# Reading an antibody interface with an ArsR family regulator

The starting design is an antibody Fv, with a heavy chain (HC) and a light chain (LC), modelled against a bacterial helix-turn-helix transcriptional regulator of the ArsR family.

Target: MDFDKTKNYAREAEILKALGHPVRLKIVAGLLSETCNVKKIWECLELPQATVSQHLALLKSKGIIEGHRTGVEVFYTVISDDARRIVQAVFQLSNPL

Starting design: VH: QVQLVQSGAEVKKPGSSVKVSCKASGGIYGIIYISWVRQAPGQGLEWMGWIKLLRGTANYAQKFQGRVIITADESSNTAYMELNSLKSEDTAVYYCAKLRLGFDFSTFKFSFTGFSIWGQGTMVTVSS VL: DIVLTQTPLSLPVSLGDQASISCRSSQSLLDNNGNTQLHWYLQKPGQSPKLLIYKVSNRYSGVPDRFSGSGSGTDFTLKISRVEAEDLGVYFCSQDKNTTSITFGAGTKLELK

Predicted structure:
């Protein structure tokens, strides 16, 4: 395999490390769907708010998600294309293609 | 909320090809599957295929395999549907529609939950 | 392909009537995960289709509670408890149990008598 010598793989590795946690995978999968990309995502995930908030902060710091404030509420979205692809590969569509 | 805007109406001769665009805009942060569905005048809906906007492989209905090409341009969040070897029976309104995506935390799988957002439709008329 | 058969093809009603539309599939729409992949759409004259009900009985956002879906396996029903003028149009059922072979019923036209 002939790698592009100008490509830095460190960012991809950081994304894989950030997703290497059950709670963070659950958060990202939830945010990518339309059944759990709601306000108060911790309620959808059935996890304590404090636990979810810690993982949201880590995902945000790694550029995987972004917060959007509307008044007093914050919505999170997945902004990393690599994270989207990784989560989709791990959690496939119900009827495999 | 995602919005889907399609290219304008087209009039084509039999044997030619048509390429319809579908630009997704607004909240395009999740996994976006764009499907193509057509409707001949006074008829029902016919699914043609779908694609993921981000580096997706297209999937085609068997009826259209070999005649339809569905592609996506990641930089513009635009899907395209190209139908070749047009016949008069291909006269229809062509819709793009976003497949709504759900995630099941008990099975750890994504599933489709219907076509939630539709483009305005593109009339393609094939006449000799 | 999974064939969806809708009955009736035309349903004349008066405003305020109850309406019931049947969709039958050629095979079970229950997938390996316990989901039944049957959805309902309304297409009003001159408009794009709009999602009403997903996975048999779940109302999509903004859909009035006079719409309800039921059924299992191969037999499904959409009910409208009190038809309003805005409900007139063509109703389609659809399945995506096989995500590479999505199909629609032929439609049921809900129209005034």
């Amino acid at each position: 395999m002939d790698f592009d010598k100008t490509k830095n793989y460190a960012r991809e590795a950081e994304i894989l490390k950030a997703l290497g946690h059950p709670v963070r995978l659950k958060i990202v999968a939830g945010l990518l769907s339309e059944t759990c990309n709601v306000k108060k995502i911790w309620e959808c995930l059935e996890l304590p708010q404090a636990t979810v908030s810690q993982h949201l902060a880590l995902l945000k710091s790694k550029g995987i998600i972004e917060g959007h404030r509307t008044g007093v509420e914050v919505f999170y979205t997945v902004i990393s294309d690599d994270a989207r692809r990784i989560v989709q590969a791990v959690f496939q569509l119900s009827n495999p293609l | 909320q995602v919005q889907l805007v399609q290219s304008g109406a087209e009039v084509k001769k039999p044997g030619s090809s048509v390429k319809v665009s579908c630009k997704a805009s607004g909240g395009i942060y999740g996994i976006i599957y764009i499907s193509w569905v057509r409707q001949a005048p006074g008829q029902g809906l016919e699914w043609m295929g779908w694609i993921k906007l981000l580096r997706g492989t297209a999937n085609y209905a068997q009826k259209f395999q070999g005649r339809v090409i569905i592609t996506a341009d990641e930089s513009s969040n635009t899907a395209y549907m190209e139908l070749n070897s047009l016949k008069s029976e291909d006269t229809a309104v062509y819709y793009c529609a976003k497949l709504r995506l759900g995630f099941d935390f008990s099975t750890f799988k994504f599933s489709f939950t219907g076509f939630s957002i539709w483009g305005q439709g593109t009339m393609v008329t094939v006449s000799s | 392909d999974i064939v969806l058969t809708q009955t009736p093809l035309s349903l004349p009603v008066s405003l305020g009537d109850q309406a019931s539309i049947s969709c039958r599939s050629s095979q079970s729409l229950l997938d390996n995960n316990g989901n039944t992949q049957l959805h309902w759409y309304l297409q009003k004259p001159g408009q794009s289709p709009k999602l009403l009900i997903y996975k048999v009985s779940n109302r999509y956002s903004g859909v009035p509670d006079r719409f309800s879906g039921s059924g299992s396996g191969t037999d499904f029903t959409l009910k409208i408890s009190r038809v309003e003028a805005e409900d007139l149009g063509v109703y389609f059922c659809s399945q995506d149990k096989n995500t590479t072979s999505i199909t629609f019923g032929a439609g049921t036209k809900l129209e005034l008598k």

Numbering runs sequentially along each chain, not by an antibody scheme. The design sits mainly on its HC CDR-H3 loop, where F103, F105, F108, F110 and F112 lie against target helices and loops, and K98 and R100 form salt bridges with target E34. HC CDR-H1 and CDR-H2 reach target L32, T77, R84, R85 and Q88.

Every structure and effect on binding here is computed, not measured. Each mutant is compared with the parent, the best design so far.

## Mutant 1

Q: Do three HC changes, L to N at position 101, F to G at 105 and S to R at 111, make this a weaker binder?

A: Yes, far weaker by prediction, with no reliable pose. HC F105 lay against target K26, G30, C36, C44 and L45. Glycine has no side chain to fill that pocket, a plausible cause, though the other changes may contribute.

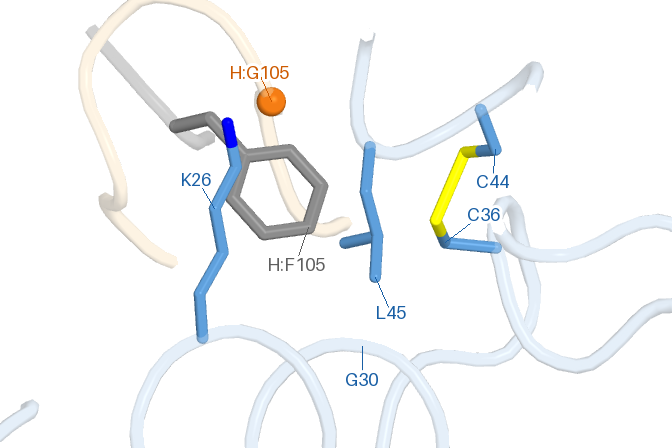
HC F to G at 105 beside target K26, G30, C36, C44 and L45, with old side chains gray, new ones orange and target residues blue. These views use one predicted model apiece and draw its polar contacts as dashes; the discussion ignores those that don't recur across predictions.

## Mutant 2

Q: Would you expect HC G to E at position 30, HC R to K at 100 and LC T to Y at 99 to help engagement?

A: No, they are predicted to hinder it greatly, leaving the pose uncertain. HC G30 and LC T99 only grazed the target, so larger residues might crowd it. Lysine keeps the charge of HC R100 but may suit target E34 less well.

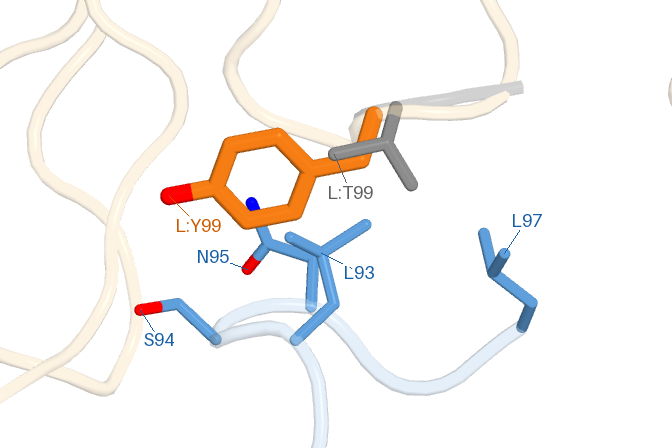
LC T to Y at 99, laid onto the parent's pose, near target L93, S94, N95 and L97.

## Mutant 3

Q: Is binding better or worse after HC F to L at position 103, F to P at 110 and F to S at 112?

A: Much worse in the prediction, and no convincing pose emerges. These rings covered target A29, V87, F91 and L93, so hydrophobic burial probably suffers. Proline also lacks the backbone NH that HC F110 could offer target Q92.

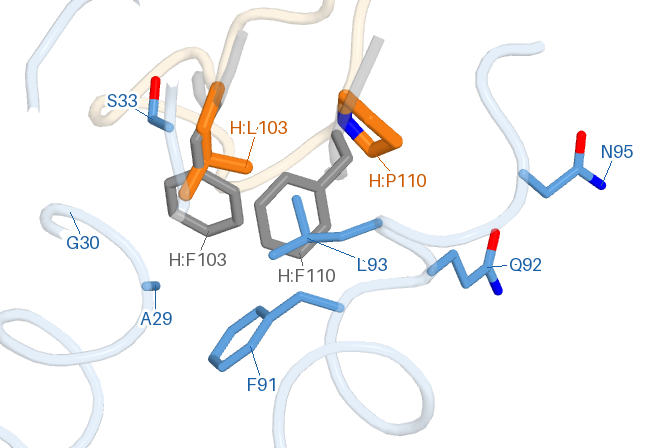
HC F to P at 110 and F to L at 103 near target A29, F91, Q92 and L93.

## Mutant 4

Q: Might HC W to M at position 50, K to H at 98 and F to Q at 105 weaken binding?

A: Yes, weaker binding is predicted, without a dependable pose. HC W50 had no consistent target contact. The likelier costs are a mostly neutral histidine facing target E34 and a polar glutamine in the largely nonpolar pocket around target L45.

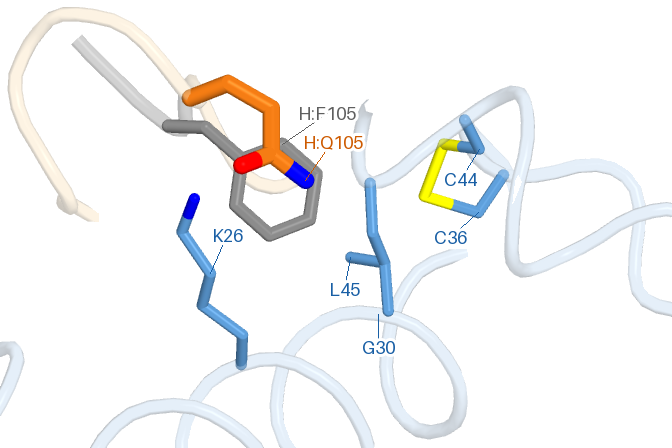
HC F to Q at 105 beside target K26, G30, C36, C44 and L45.

## Mutant 5

Q: Should HC Y to F at position 29, F to Y at 105 and F to L at 108 help engagement?

A: No, predicted engagement seems unaffected, and the parent stays. HC F29 shifts from target T77 to F75, and HC L108 still meets target F91. HC Y105 hydrogen-bonds to the backbone of target K26 and G30 but leaves C36 and C44, while HC R100 loses its salt bridge. Gains and losses may cancel.

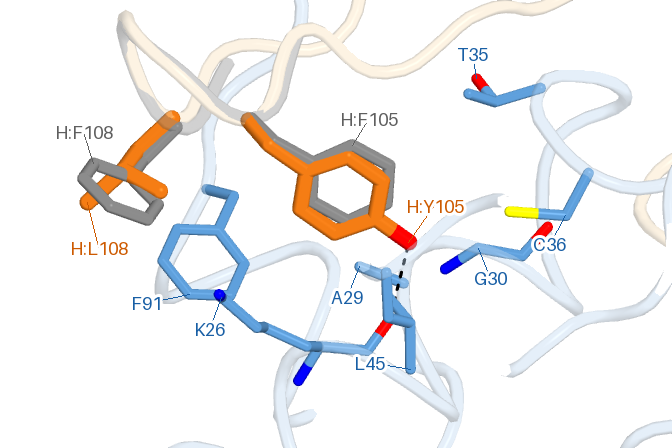
HC F to Y at 105 and F to L at 108 near target K26, G30, L45 and F91.

## Mutant 6

Q: Would the design bind better or worse after HC R to E at position 55 and F to W at 103?

A: Far worse, the prediction suggests, with no trustworthy pose. Removing the like-charge pairing of HC R55 with target R85 sounds helpful, but those residues also packed together. Tryptophan may be too bulky for the site between target A29 and F91.

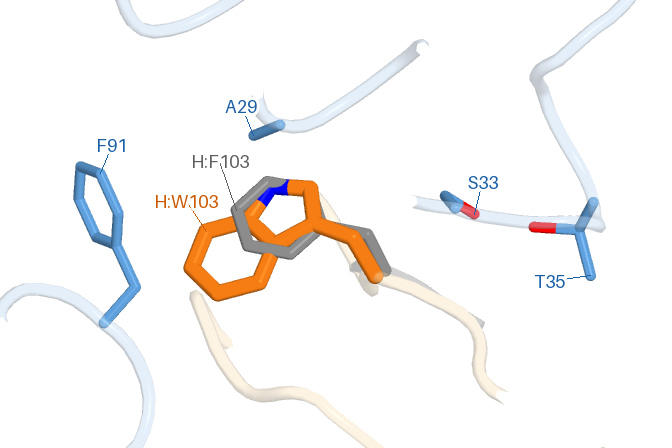
HC F to W at 103 beside target A29, S33, T35 and F91.

## Mutant 7

Q: I wonder, do HC L to N at position 101 and F to P at 108 make a weaker binder?

A: Not weaker; predicted to be far stronger, in fact, and this becomes the parent. HC N101 keeps the backbone hydrogen bond to target E34, and HC P108 still rests on target F91. The contacts do not explain the gain, though proline may stiffen the loop in a useful shape.

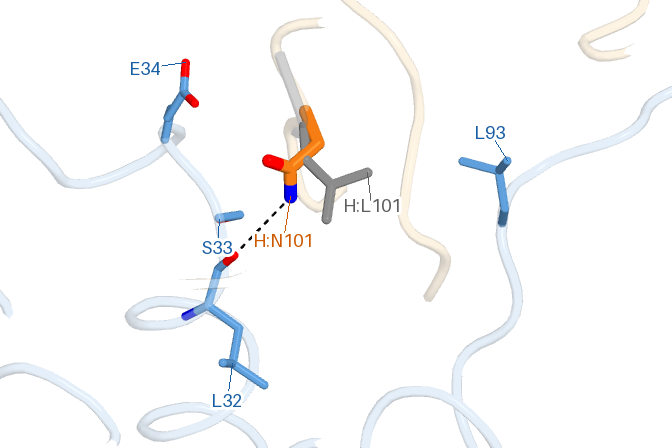
HC L to N at 101 near target L32, S33, E34 and L93.

## Mutant 8

Q: Would you expect HC N to L at position 101, HC S to L at 111 and LC Q to Y at 37 to help?

A: Yes, they should help by prediction, and all are carried forward. The restored HC L101 adds a hydrogen bond from its backbone to target E34. HC L111, like the serine, only brushes target L93 and S94, while LC Y37 newly grazes S94. Asparagine proves dispensable, hinting that proline mattered more in mutant 7.

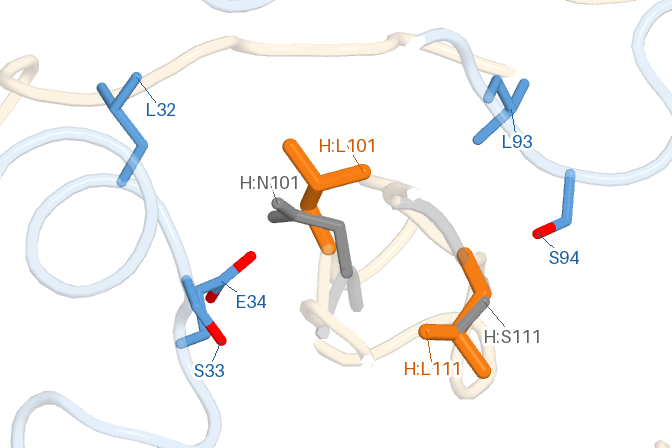
HC N to L at 101 and S to L at 111 near target E34, L93 and S94.

## Mutant 9

Q: Is binding better or worse after HC L to R at position 101 and LC T to M at 99?

A: Neither; it is predicted to be similar, so the parent stays. HC R101 adds a hydrogen bond to the backbone of target L32. LC M99 moves from target L93 to N95, P96 and L97, bonding backbone to backbone with P96. Perhaps offsetting this, HC I31 and K52 lose target Q88, and I31 also loses L32.

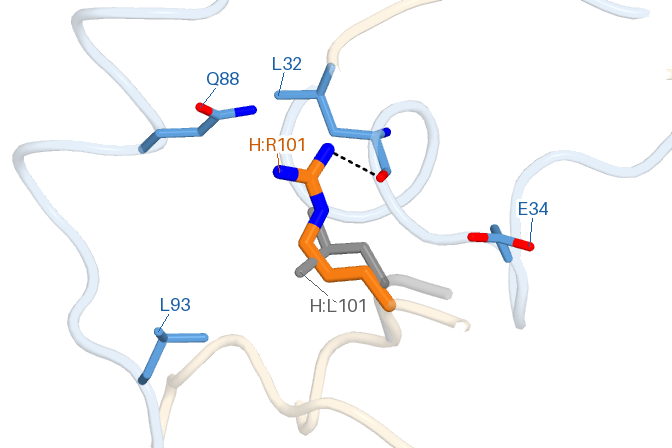
HC L to R at 101 near target L32, E34, Q88 and L93.

## Mutant 10

Q: Could HC P to I at position 108 and S to R at 116 make this a weaker binder?

A: Yes, a much weaker one, as modelled. HC I108 still touches target F91, and HC R116 even gains a salt bridge with target E34, though HC F110 loses target L32. The contacts explain little; lost proline rigidity or crowding around E34 could be responsible.

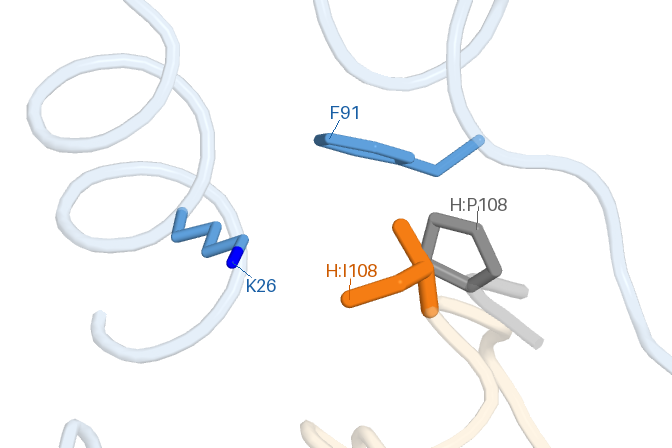
HC P to I at 108 beside target K26 and F91.

## Mutant 11

Q: Would HC T to I at position 57 and LC T to G at 99 help the design engage?

A: Yes, they are predicted to help, giving a new parent. Neither residue at HC 57 holds a target contact. LC G99 trades packing on target L93 for a backbone bond with P96, while HC W50, K109 and F112 gain contacts with target L97, Q92 and N95, respectively. Mutant 9 made these gains too, so glycine is not required for them, but here the target Q88 contacts survive.

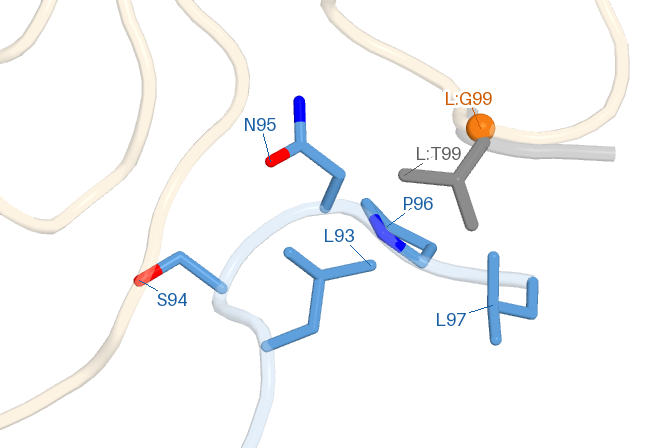
LC T to G at 99 beside target L93, S94, N95, P96 and L97.

## Mutant 12

Q: Is binding better or worse after HC R to S at position 100, LC Y to W at 37 and LC Y to F at 54?

A: Far worse, according to the prediction. The new LC rings keep the old contacts with target N95 and T35. HC R100 lay along target E34 and bonded to its backbone, whereas serine scarcely reaches it. That may be the main cost, along with HC F110 losing target L93 and its bond to the S94 side chain.

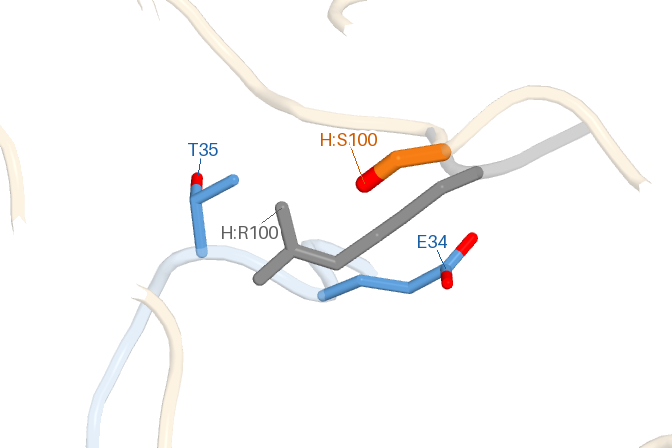
HC R to S at 100 beside target E34 and T35.

## Mutant 13

Q: Might HC F to Y at position 105 and F to L at 112 weaken binding?

A: Yes, the predicted binding is weaker. HC L112 preserves the contacts with target L93 and N95. HC Y105 again bonds to the backbone of target K26 and G30 while giving up C36 and C44. Neither mutant with this tyrosine improves, suggesting that its hydroxyl at best repays the lost packing.

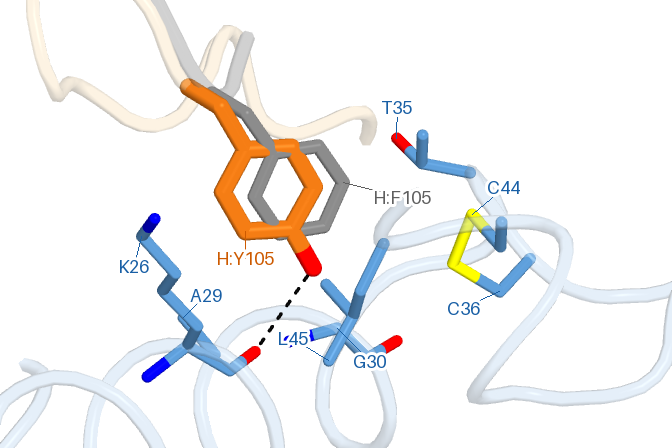
HC F to Y at 105 near target K26, G30, C36, C44 and L45.

## Mutant 14

Q: Would you expect HC Y to F at position 29 and F to Y at 103 to help engagement?

A: No, they are expected to hinder it. HC F29 adds packing on target F75 but loses the backbone bond to R84. HC Y103 stays on target A29 and F91, yet its backbone bond switches from target S33 to T35. HC T113 and LC Y54 both lose T35, so the loop may be seated differently.

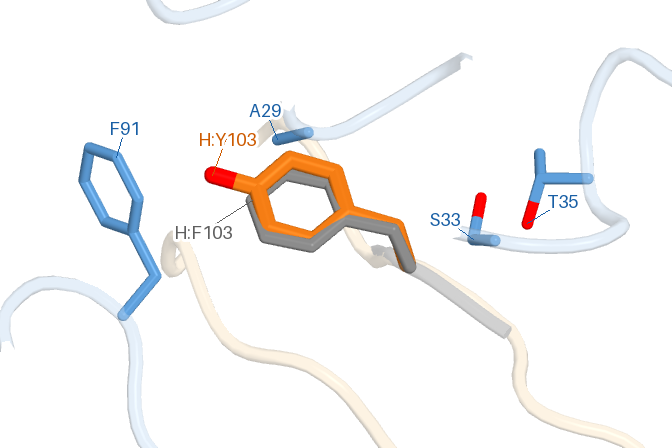
HC F to Y at 103 beside target A29, S33, T35 and F91.

## Mutant 15

Q: Is binding better or worse after HC G to R at position 30, R to K at 100 and F to I at 110?

A: Much worse, as computed. HC R30 gains a hydrogen bond to target N37, but HC K100 loses the bond to the backbone of target E34. HC I110 retains target F91 and L93 without reaching L32 or V87, probably underfilling this hydrophobic patch.

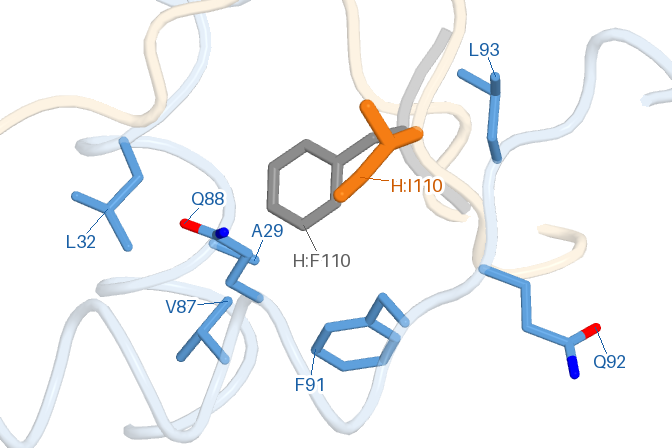
HC F to I at 110 near target L32, V87, F91 and L93.

## Mutant 16

Q: Do HC L to N at position 99 and LC Y to D at 37 make a weaker binder?

A: Yes, a weaker binder is predicted. HC 99 only skims target E34 either way. LC Y37 rested on target N95, which the short, charged aspartate does not, a plausible cost. HC R100 also exchanges its bond to the backbone of target E34 for a salt bridge.

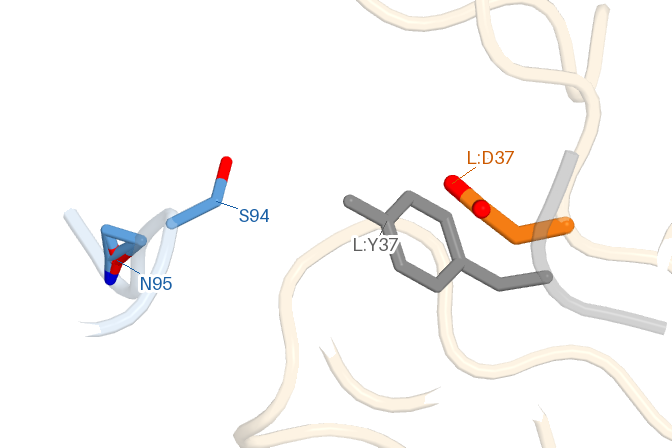
LC Y to D at 37 near target S94 and N95.

## What this target wants

The best design is mutant 11, predicted to bind far better than the start, with a confidently modelled interface. It carries HC I57, P108 and L111, and LC Y37 and G99.

Final design: VH: QVQLVQSGAEVKKPGSSVKVSCKASGGIYGIIYISWVRQAPGQGLEWMGWIKLLRGIANYAQKFQGRVIITADESSNTAYMELNSLKSEDTAVYYCAKLRLGFDFSTPKFLFTGFSIWGQGTMVTVSS VL: DIVLTQTPLSLPVSLGDQASISCRSSQSLLDNNGNTYLHWYLQKPGQSPKLLIYKVSNRYSGVPDRFSGSGSGTDFTLKISRVEAEDLGVYFCSQDKNGTSITFGAGTKLELK

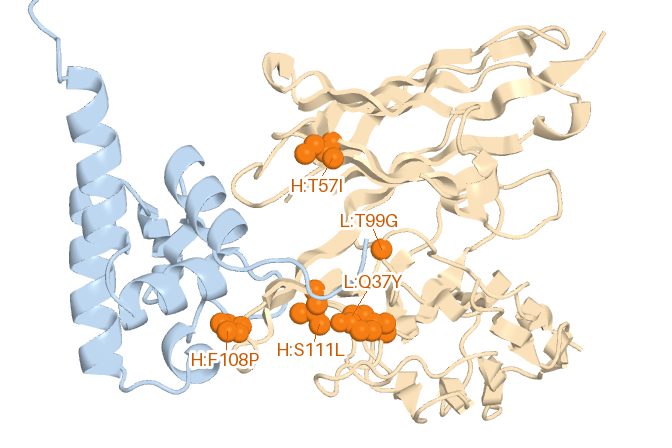
The final complex, with the target pale blue, the binder pale orange and side chains that differ from the start as orange spheres.

Every mutant combines changes, so preferences at single positions are inferences. The predictions favor a phenylalanine-rich HC loop: F103 on target A29 and F91, F105 in the pocket around target C36, C44 and L45, F110 across target L32, V87, F91 and L93, and F112 on target L93 and N95. Proline at HC 108 appears to support this arrangement.

They also favor long, positive HC K98 and R100 at target E34, where HC 101 contributes through its backbone and tolerates varied side chains. At the target's tail, they favor LC Y37 against N95 and LC G99 pairing its backbone with P96.

They argue against shrinking or enlarging the HC phenylalanines at 103, 105 and 110, replacing HC R100, or putting large charged residues at HC 30. An added salt bridge or hydrogen bond is no guarantee of better predicted binding, especially when it costs packing.